Target, a winged helix-turn-helix transcriptional regulator from Candidatus Micrarchaeota: MKRDEKDSRIISLLKKNSRASNTEIAQSVGLSEGAVRQRIKSLLQKGTIKRFTIETSSEASNQAIVLVKAKRNTKKMMREITTLPGFRSGFEISGAYDACLILSAGSMEQLDNQIDQIRALSTVSDTRTFISLKEW

Starting minibinder, 68 residues: DDEVERVFRVLQNSPVGDKVRFVLRNFARDRGGPRFSDVKTDADVRRYLRAALRDPELRRQLRRVRAQ

A model of the two together, with the target as the first chain:
Amino acid sequence: MKRDEKDSRIISLLKKNSRASNTEIAQSVGLSEGAVRQRIKSLLQKGTIKRFTIETSSEASNQAIVLVKAKRNTKKMMREITTLPGFRSGFEISGAYDACLILSAGSMEQLDNQIDQIRALSTVSDTRTFISLKEW
Amino acid sequence: DDEVERVFRVLQNSPVGDKVRFVLRNFARDRGGPRFSDVKTDADVRRYLRAALRDPELRRQLRRVRAQ
């Protein structure tokens, strides 16, 4: 198994179970536990693995999808948006809008305030907002 | 009309009503129009809804929120 194939296999196993031990992964890919640990450390440092996190039910939080259009500079707009406290994730997209944002908050009022903050940015020309009903 | 009254009643119920208010506020902000937050009396709310619910996209969004 090539070196990059072993990294790909490690990532696949962690996607399936992020609590898989280095020992379990090592047995599956034919490496020592220490080699697995160093490869995971390297993948985090390079940003190939961004972070470990949890997935929760959406029932306890209020979420919205917001399409945004930049006035001139999408990269500048995104740098401003990603620093906002309610920002959860987003994608630059190739349509009539320049980005798709996922926002969450503990209340509908807080979520609405986050939308106001986005609309107040000088880099934003337009928004379209959709409340999340059910996460699948 | 029946749809106006259905939405009006939901606005009185706290958890679903909060989502309905969010949809109404953001529909106006996104498209430019009369602000829902300035509507105070029950008669004014009904008048607002009569005009706003002519938009089929808003009707669809509100039906989906109410079906929760």
């Amino acid at each position: 198994m090539k070196r990059d194939e072993k990294d790909s296999r490690i990532i696949s196993l962690l996607k399936k179970n992020s609590r898989a031990s280095n020992t379990e992964i090592a047995q599956s890919v034919g490496l020592s536990e220490g080699a697995v640990r160093q490869r995971i450390k390297s993948l985090l440092q390079k940003g190939t693995i961004k972070r470990f996190t949890i997935e929760t039910s959406s029932e306890a939080s209020n979420q919205a999808i917001v399409l945004v259009k930049a006035k001139r500079n999408t990269k500048k707009m995104m740098r401003e948006i990603t620093t906002l406290p309610g920002f959860r994730s987003g994608f630059e997209i190739s349509g009539a809008y320049d980005a798709c944002l996922i926002l969450s908050a503990g209340s509908m009022e807080q979520l609405d305030n986050q939308i106001d903050q986005i609309r107040a940015l000088s880099t934003v020309s337009d928004t379209r907002t959709f409340i999340s009903l059910k996460e699948w | 009309d029946d749809e106006v009254e259905r939405v009006f009643r939901v606005l009185q119920n706290s958890p679903v009503g909060d989502k309905v208010r969010f949809v109404l506020r953001n529909f106006a902000r996104d498209r430019g129009g009369p602000r829902f937050s300035d509507v105070k009396t029950d008669a004014d709310v009904r008048r607002y809804l009569r005009a706003a619910l002519r938009d089929p996209e808003l009707r669809r969004q509100l039906r989906r929120v109410r079906a929760q």

The site on the target pairs a helix (Met108, Leu111, Asp112, Ile115, Asp116, Arg119) with a strand running from Thr127 to Ile131. The binder covers it mainly with helix 2, while the end of helix 4 meets Leu133 in a target loop. Residues numbered above 100 are the target's, and the rest are the binder's unless stated otherwise.

Every structure and binding outcome described here is computed, and none is measured. Each design mutates the template, meaning the best design so far.

## Design 1: position 22

With tyrosine in place of Phe22, predicted binding is reduced. The phenylalanine projects from helix 2 to sit among the target's Met108, Leu111, Asp112, Ile115, Thr129 and Ile131. The mutant cannot be placed reliably, but a hydroxyl plausibly suits this largely nonpolar patch poorly.

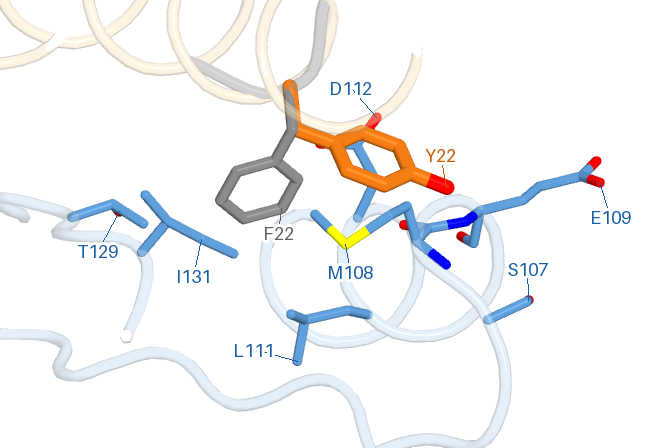
Tyrosine (orange) in place of Phe22 (gray), overlaid on the earlier pose, with target residues including Met108, Asp112 and Ile131 in blue. Dashes in these pictures mark polar contacts in a single prediction; the text follows the consensus of the predictions, so the two can differ.

## Design 2: position 22

Lysine in place of Phe22 is expected to hurt. No dependable binding mode emerges. The likely cost is trading a broad ring for a flexible, charged chain among hydrophobic neighbours.

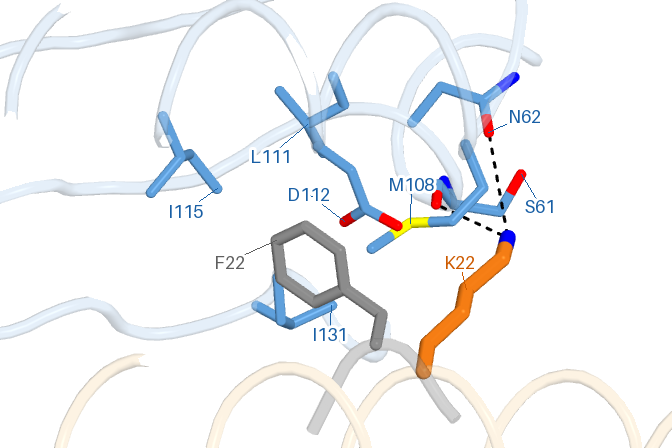
Lysine in place of Phe22, near target Met108, Leu111, Asp112 and Ile115.

## Design 3: position 22

Leucine in place of Phe22 reduces predicted binding. Its placement is uncertain, but since leucine is also nonpolar, the size or flat shape of the ring probably matters too.

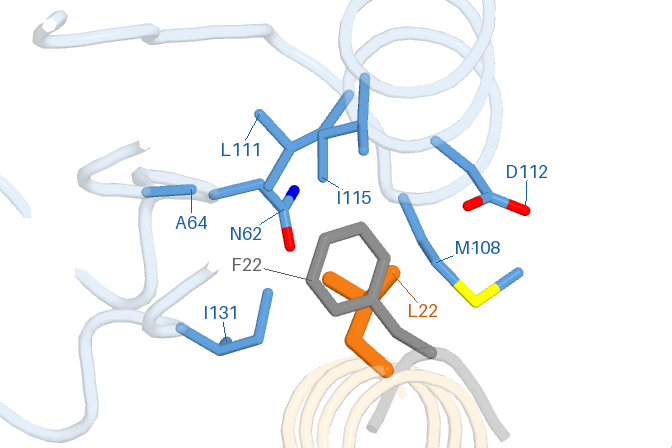
Leucine in place of Phe22, with target Met108, Leu111, Ile115 and Ile131.

## Design 4: position 26

For isoleucine in place of Asn26, predicted binding is reduced. The asparagine, a helical turn from Phe22, hydrogen-bonds to the target's Asp112 and rests against Thr129. Isoleucine cannot make that bond, which may be why the complex is poorly defined.

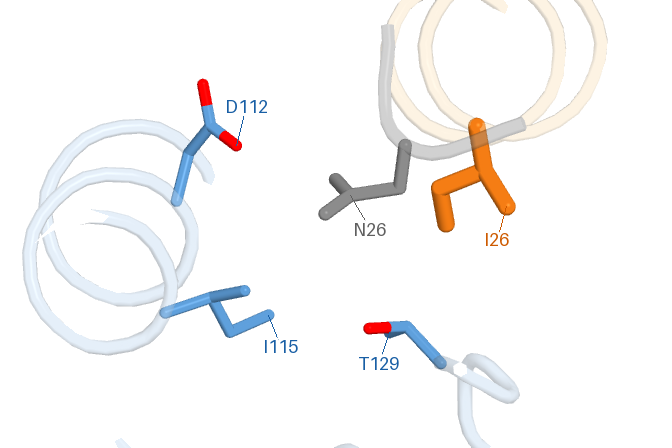
Isoleucine in place of Asn26, beside target Asp112, Ile115 and Thr129.

## Design 5: position 26

Arginine in place of Asn26 is expected to help. The hydrogen bond gives way to salt bridges with the target's Asp112 and Asp116, and the long side chain lies against Ile115 as well as Thr129. Matching these acids appears to outweigh the nearby positive charge of Arg119. It also seems to cover losses elsewhere, as Val23 leaves Ile131 and Arg29 gives up its Asp112 bridge and its packing against Arg119. This design becomes the template.

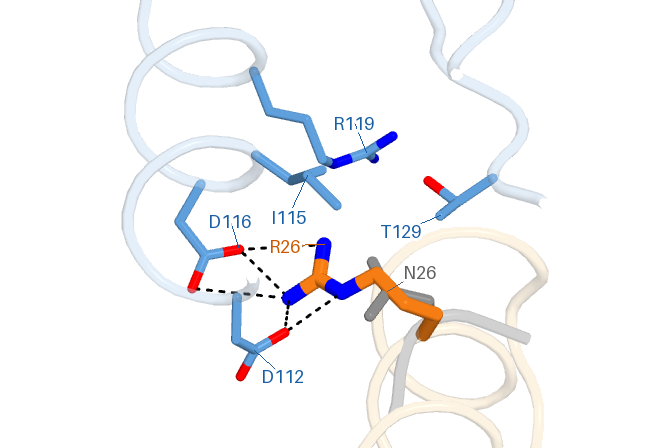
Arginine in place of Asn26, with target Asp112, Ile115, Asp116 and Arg119.

## Design 6: position 26

Predicted binding is sharply reduced by glutamate in place of Arg26. No trustworthy pose is found. A negative charge where arginine bridges Asp112 and Asp116 presumably turns attraction into repulsion.

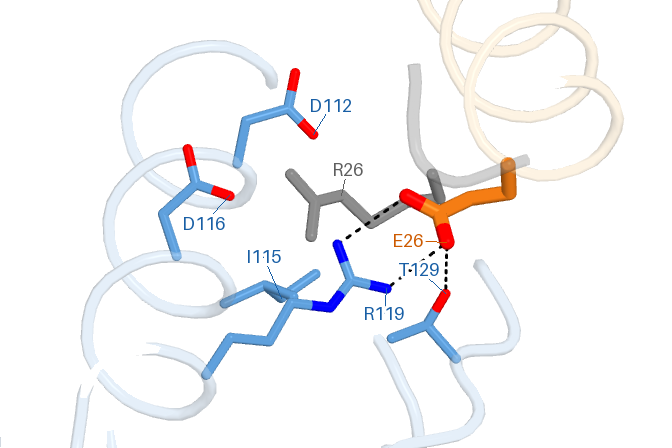
Glutamate in place of Arg26, near target Asp112, Asp116 and Arg119.

## Design 7: position 22

Tyrosine in place of Phe22, now alongside Arg26, is expected to hurt. The ring keeps the target's Met108, Asp112 and Ile131 but loses Leu111, Ile115 and Thr129, suggesting that the hydroxyl stops it from seating fully. Asp30 gains hydrogen bonds to the target strand, without making up the difference.

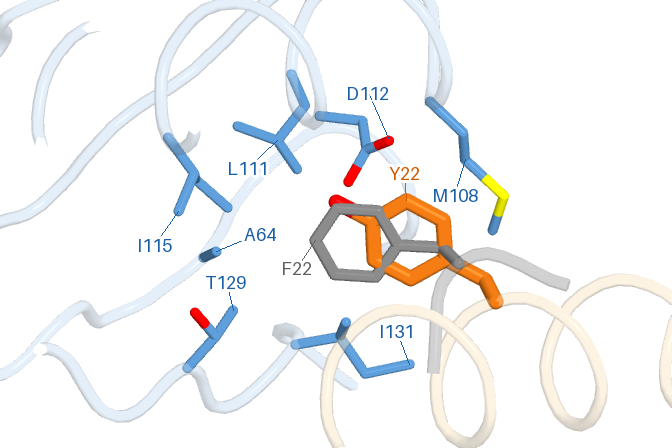
Tyrosine in place of Phe22, with target Met108, Leu111, Ile115 and Ile131.

## Design 8: position 29

With lysine in place of Arg29, predicted binding is improved. The arginine on helix 2 bridges to Asp116, whereas lysine pairs with both Asp112 and Asp116, and the backbone hydrogen bond to Arg119 persists. Next door, Asp30 trades packing against Arg119 for hydrogen bonds to Thr127 and the Thr129 backbone, while Arg25 eases away from Asp112. The compact amine may fit better beside Arg26. Lys29 is carried forward.

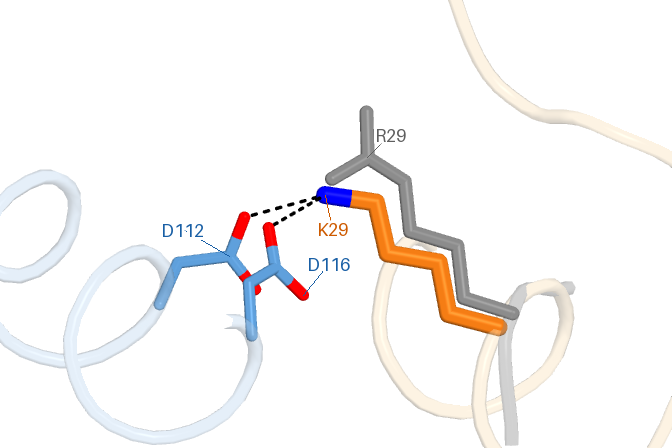
Lysine in place of Arg29, beside target Asp112 and Asp116.

## Design 9: position 18

Isoleucine in place of Asp18 reduces predicted binding. The aspartate on helix 2 only grazes the target's Met108, and isoleucine packs against it. However, Lys19 loses Met108, Lys29 stops packing against Asp116, and Asp30 loses its bond to the Thr129 backbone. The local gain seems to unsettle the rest of the helix.

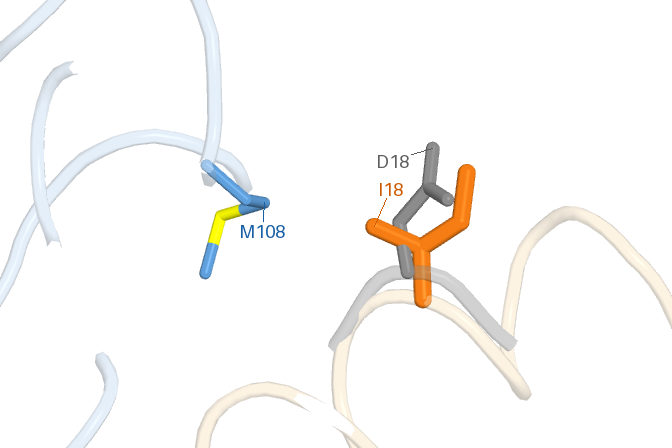
Isoleucine in place of Asp18, next to target Met108.

## Design 10: position 25

Histidine in place of Arg25 leaves predicted binding essentially unchanged. A marginal contact from helix 2 to the target's Asp112 becomes a hydrogen bond, and the Asp30 backbone bonds to Arg119. Losses, including Phe22 against Ile115 and a salt bridge from Glu57 to Arg128, may cancel these gains. The template keeps Arg25.

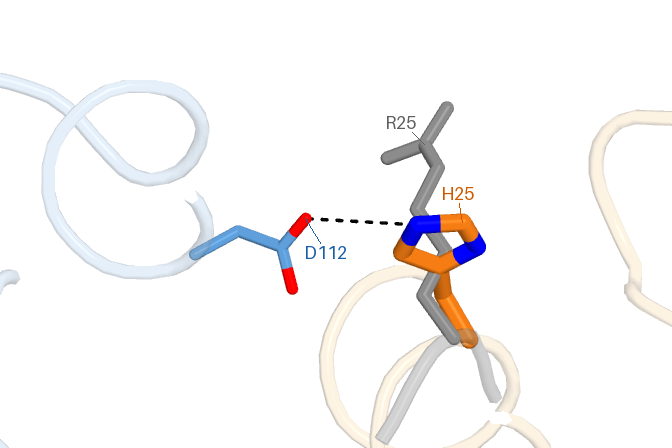
Histidine in place of Arg25, next to target Asp112.

## Design 11: position 30

Glutamate in place of Asp30 improves predicted binding. This helix 2 residue keeps its hydrogen bonds to the target's Thr127 and Thr129, including the Thr129 backbone. It gives up the Arg119 salt bridge but adds packing against Arg128 and Thr129, and Val23 regains Ile131. The extra methylene probably lets the carboxylate reach the strand more comfortably. Glu30 joins the template.

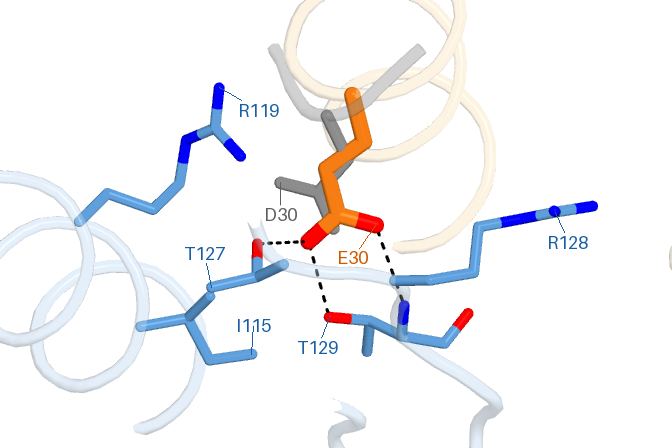
Glutamate in place of Asp30, with target Arg119, Thr127, Arg128 and Thr129.

## Design 12: position 26

Tyrosine in place of Arg26 is expected to hurt. It still lies against the target's Ile115 and Thr129, but offers a hydrogen bond to Asp112 where arginine has salt bridges to Asp112 and Asp116. Asp18 and Lys19 also leave Met108, and a new bridge from Glu30 to Arg119 does not compensate. Position 26 appears to need charge as well as bulk.

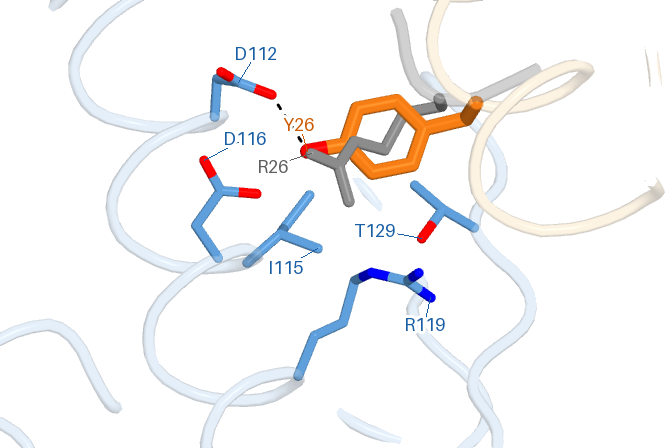
Tyrosine in place of Arg26, near target Asp112, Ile115, Asp116 and Thr129.

## Design 13: position 19

With glutamate in place of Lys19, predicted binding is about the same. Either side chain reaches from helix 2 to the target's Met108 and Ile131, so the contact probably depends on the carbon stem more than on the charge. Lys19 stays.

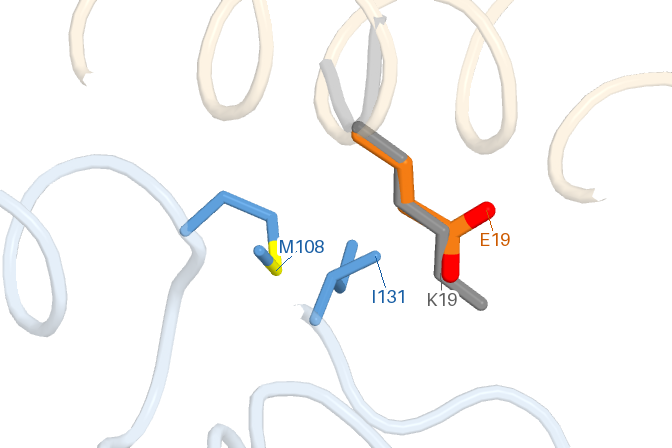
Glutamate in place of Lys19, beside target Met108 and Ile131.

## Design 14: position 30

Alanine in place of Glu30 is expected to hurt badly. The binder has no well-defined position on the target. A methyl group cannot hydrogen-bond to Thr127 or Thr129, which suggests that those bonds anchor this part of the helix.

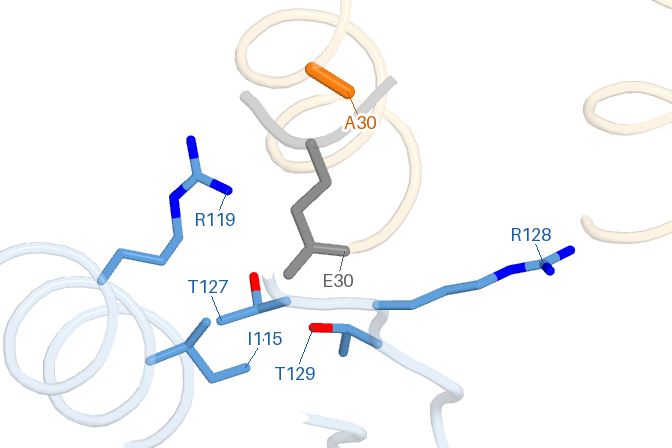
Alanine in place of Glu30, with target Thr127, Arg128 and Thr129.

## Design 15: position 22

Arginine in place of Phe22 greatly reduces predicted binding. It touches the target's Met108 and bridges to Asp112, but abandons Leu111, Ile115, Thr129 and Ile131. A salt bridge here is apparently a poor exchange for filling the hydrophobic patch.

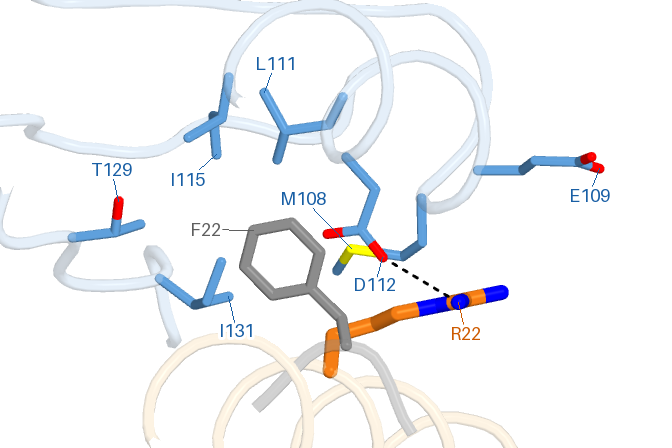
Arginine in place of Phe22, with target Met108, Asp112, Ile115 and Ile131.

## Design 16: position 22

For lysine in place of Phe22 on the current template, predicted binding is strongly reduced. Of the ring's target partners only Met108 remains, and Asp18 and Lys19 lose their packing too. The phenylalanine may help hold its neighbours against the target.

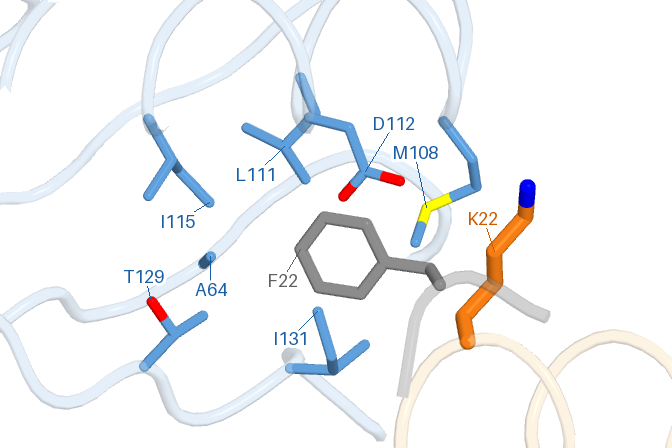
Lysine in place of Phe22, near target Met108, Leu111, Ile115 and Ile131.

## Design 17: position 23

Phenylalanine in place of Val23 is expected to hurt. Both residues meet the target's Ile131 from helix 2. Asp18 loses Met108, yet Phe22 reaches the target's Ala64, Gln61 reaches Phe130, and Lys19 bonds to the Ser132 backbone. These contacts do not readily explain the result.

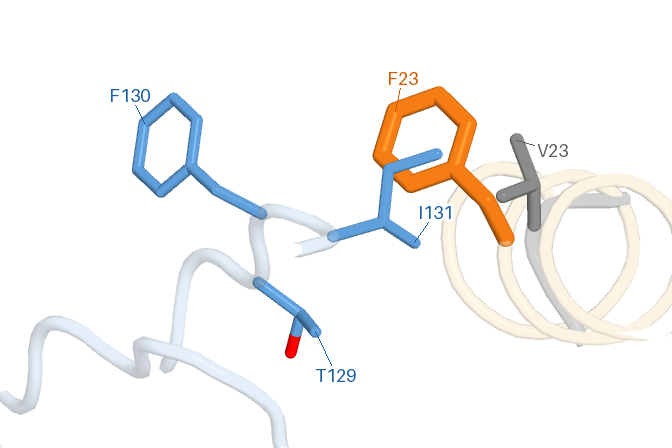
Phenylalanine in place of Val23, with target Thr129, Phe130 and Ile131.

## Design 18: position 65

Aspartate in place of Val65 leaves predicted binding much reduced. The valine, on helix 4, only brushes the target's Ile131 and Leu133, and aspartate makes no lasting contact. Arg66 takes over from Arg64 against Leu133. Such small changes hardly account for the loss, though a charge here might disturb how helix 4 sits.

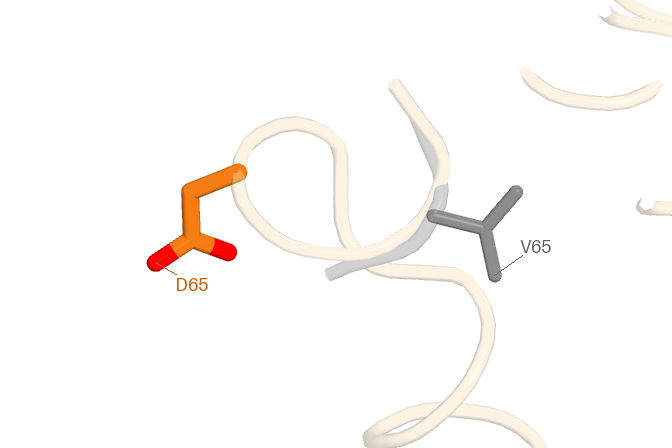
Aspartate in place of Val65, with the previous binder overlaid on the new pose and no target residue near enough to show.

## Design 19: position 30

Methionine in place of Glu30 is expected to hurt severely, and no convincing complex forms. Methionine has similar reach but lacks the carboxylate that bonds to Thr127 and Thr129, so length alone seems insufficient.

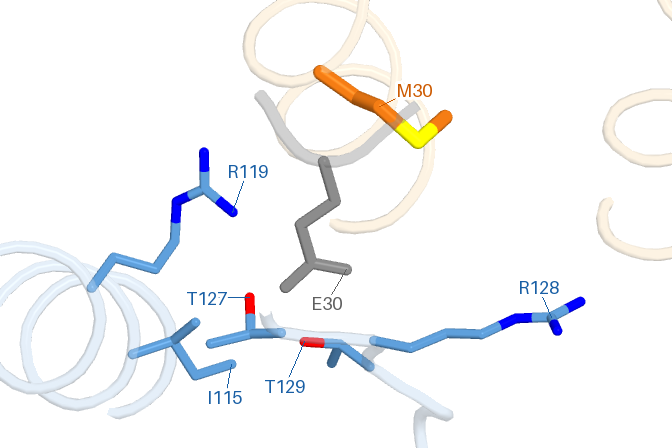
Methionine in place of Glu30, near target Arg119, Thr127 and Thr129.

## The final design

The best overall is design 11: DDEVERVFRVLQNSPVGDKVRFVLRRFAKERGGPRFSDVKTDADVRRYLRAALRDPELRRQLRRVRAQ

It carries arginine in place of Asn26, lysine in place of Arg29 and glutamate in place of Asp30. Predicted binding is greatly improved over the start, and the interface is modelled with confidence.

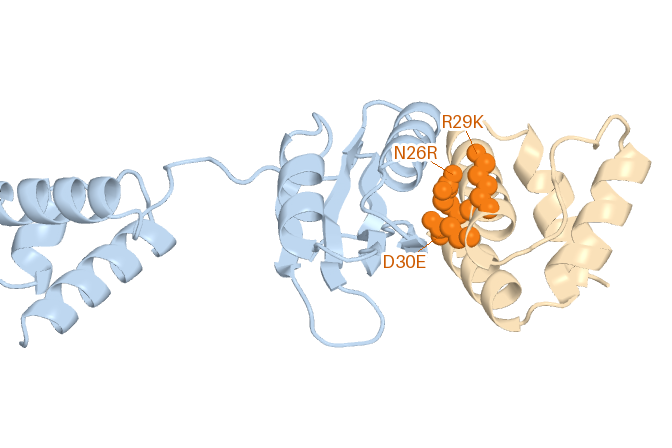
The final complex, with the target pale blue, the binder pale orange and the mutated side chains as orange spheres.

## What the target wants

The predictions favor a binder helix that presents three kinds of chemistry in sequence. Phenylalanine at position 22 fills the patch formed by the target's Met108, Leu111, Ile115 and Ile131. Arginine at 26 and lysine at 29 pair with its Asp112 and Asp116. A carboxylate at 30, preferably glutamate, hydrogen-bonds to its strand at Thr127 and Thr129. At the margins, position 19 tolerates glutamate and position 25 tolerates histidine.

The predictions disfavor a smaller, hydroxylated or positively charged side chain at 22, a neutral or acidic one at 26, and a nonpolar one at 30. They also prefer valine to phenylalanine at 23 and to aspartate at 65, and aspartate to isoleucine at 18. An added contact at the margin is not in itself expected to help, especially when it loosens the central ones.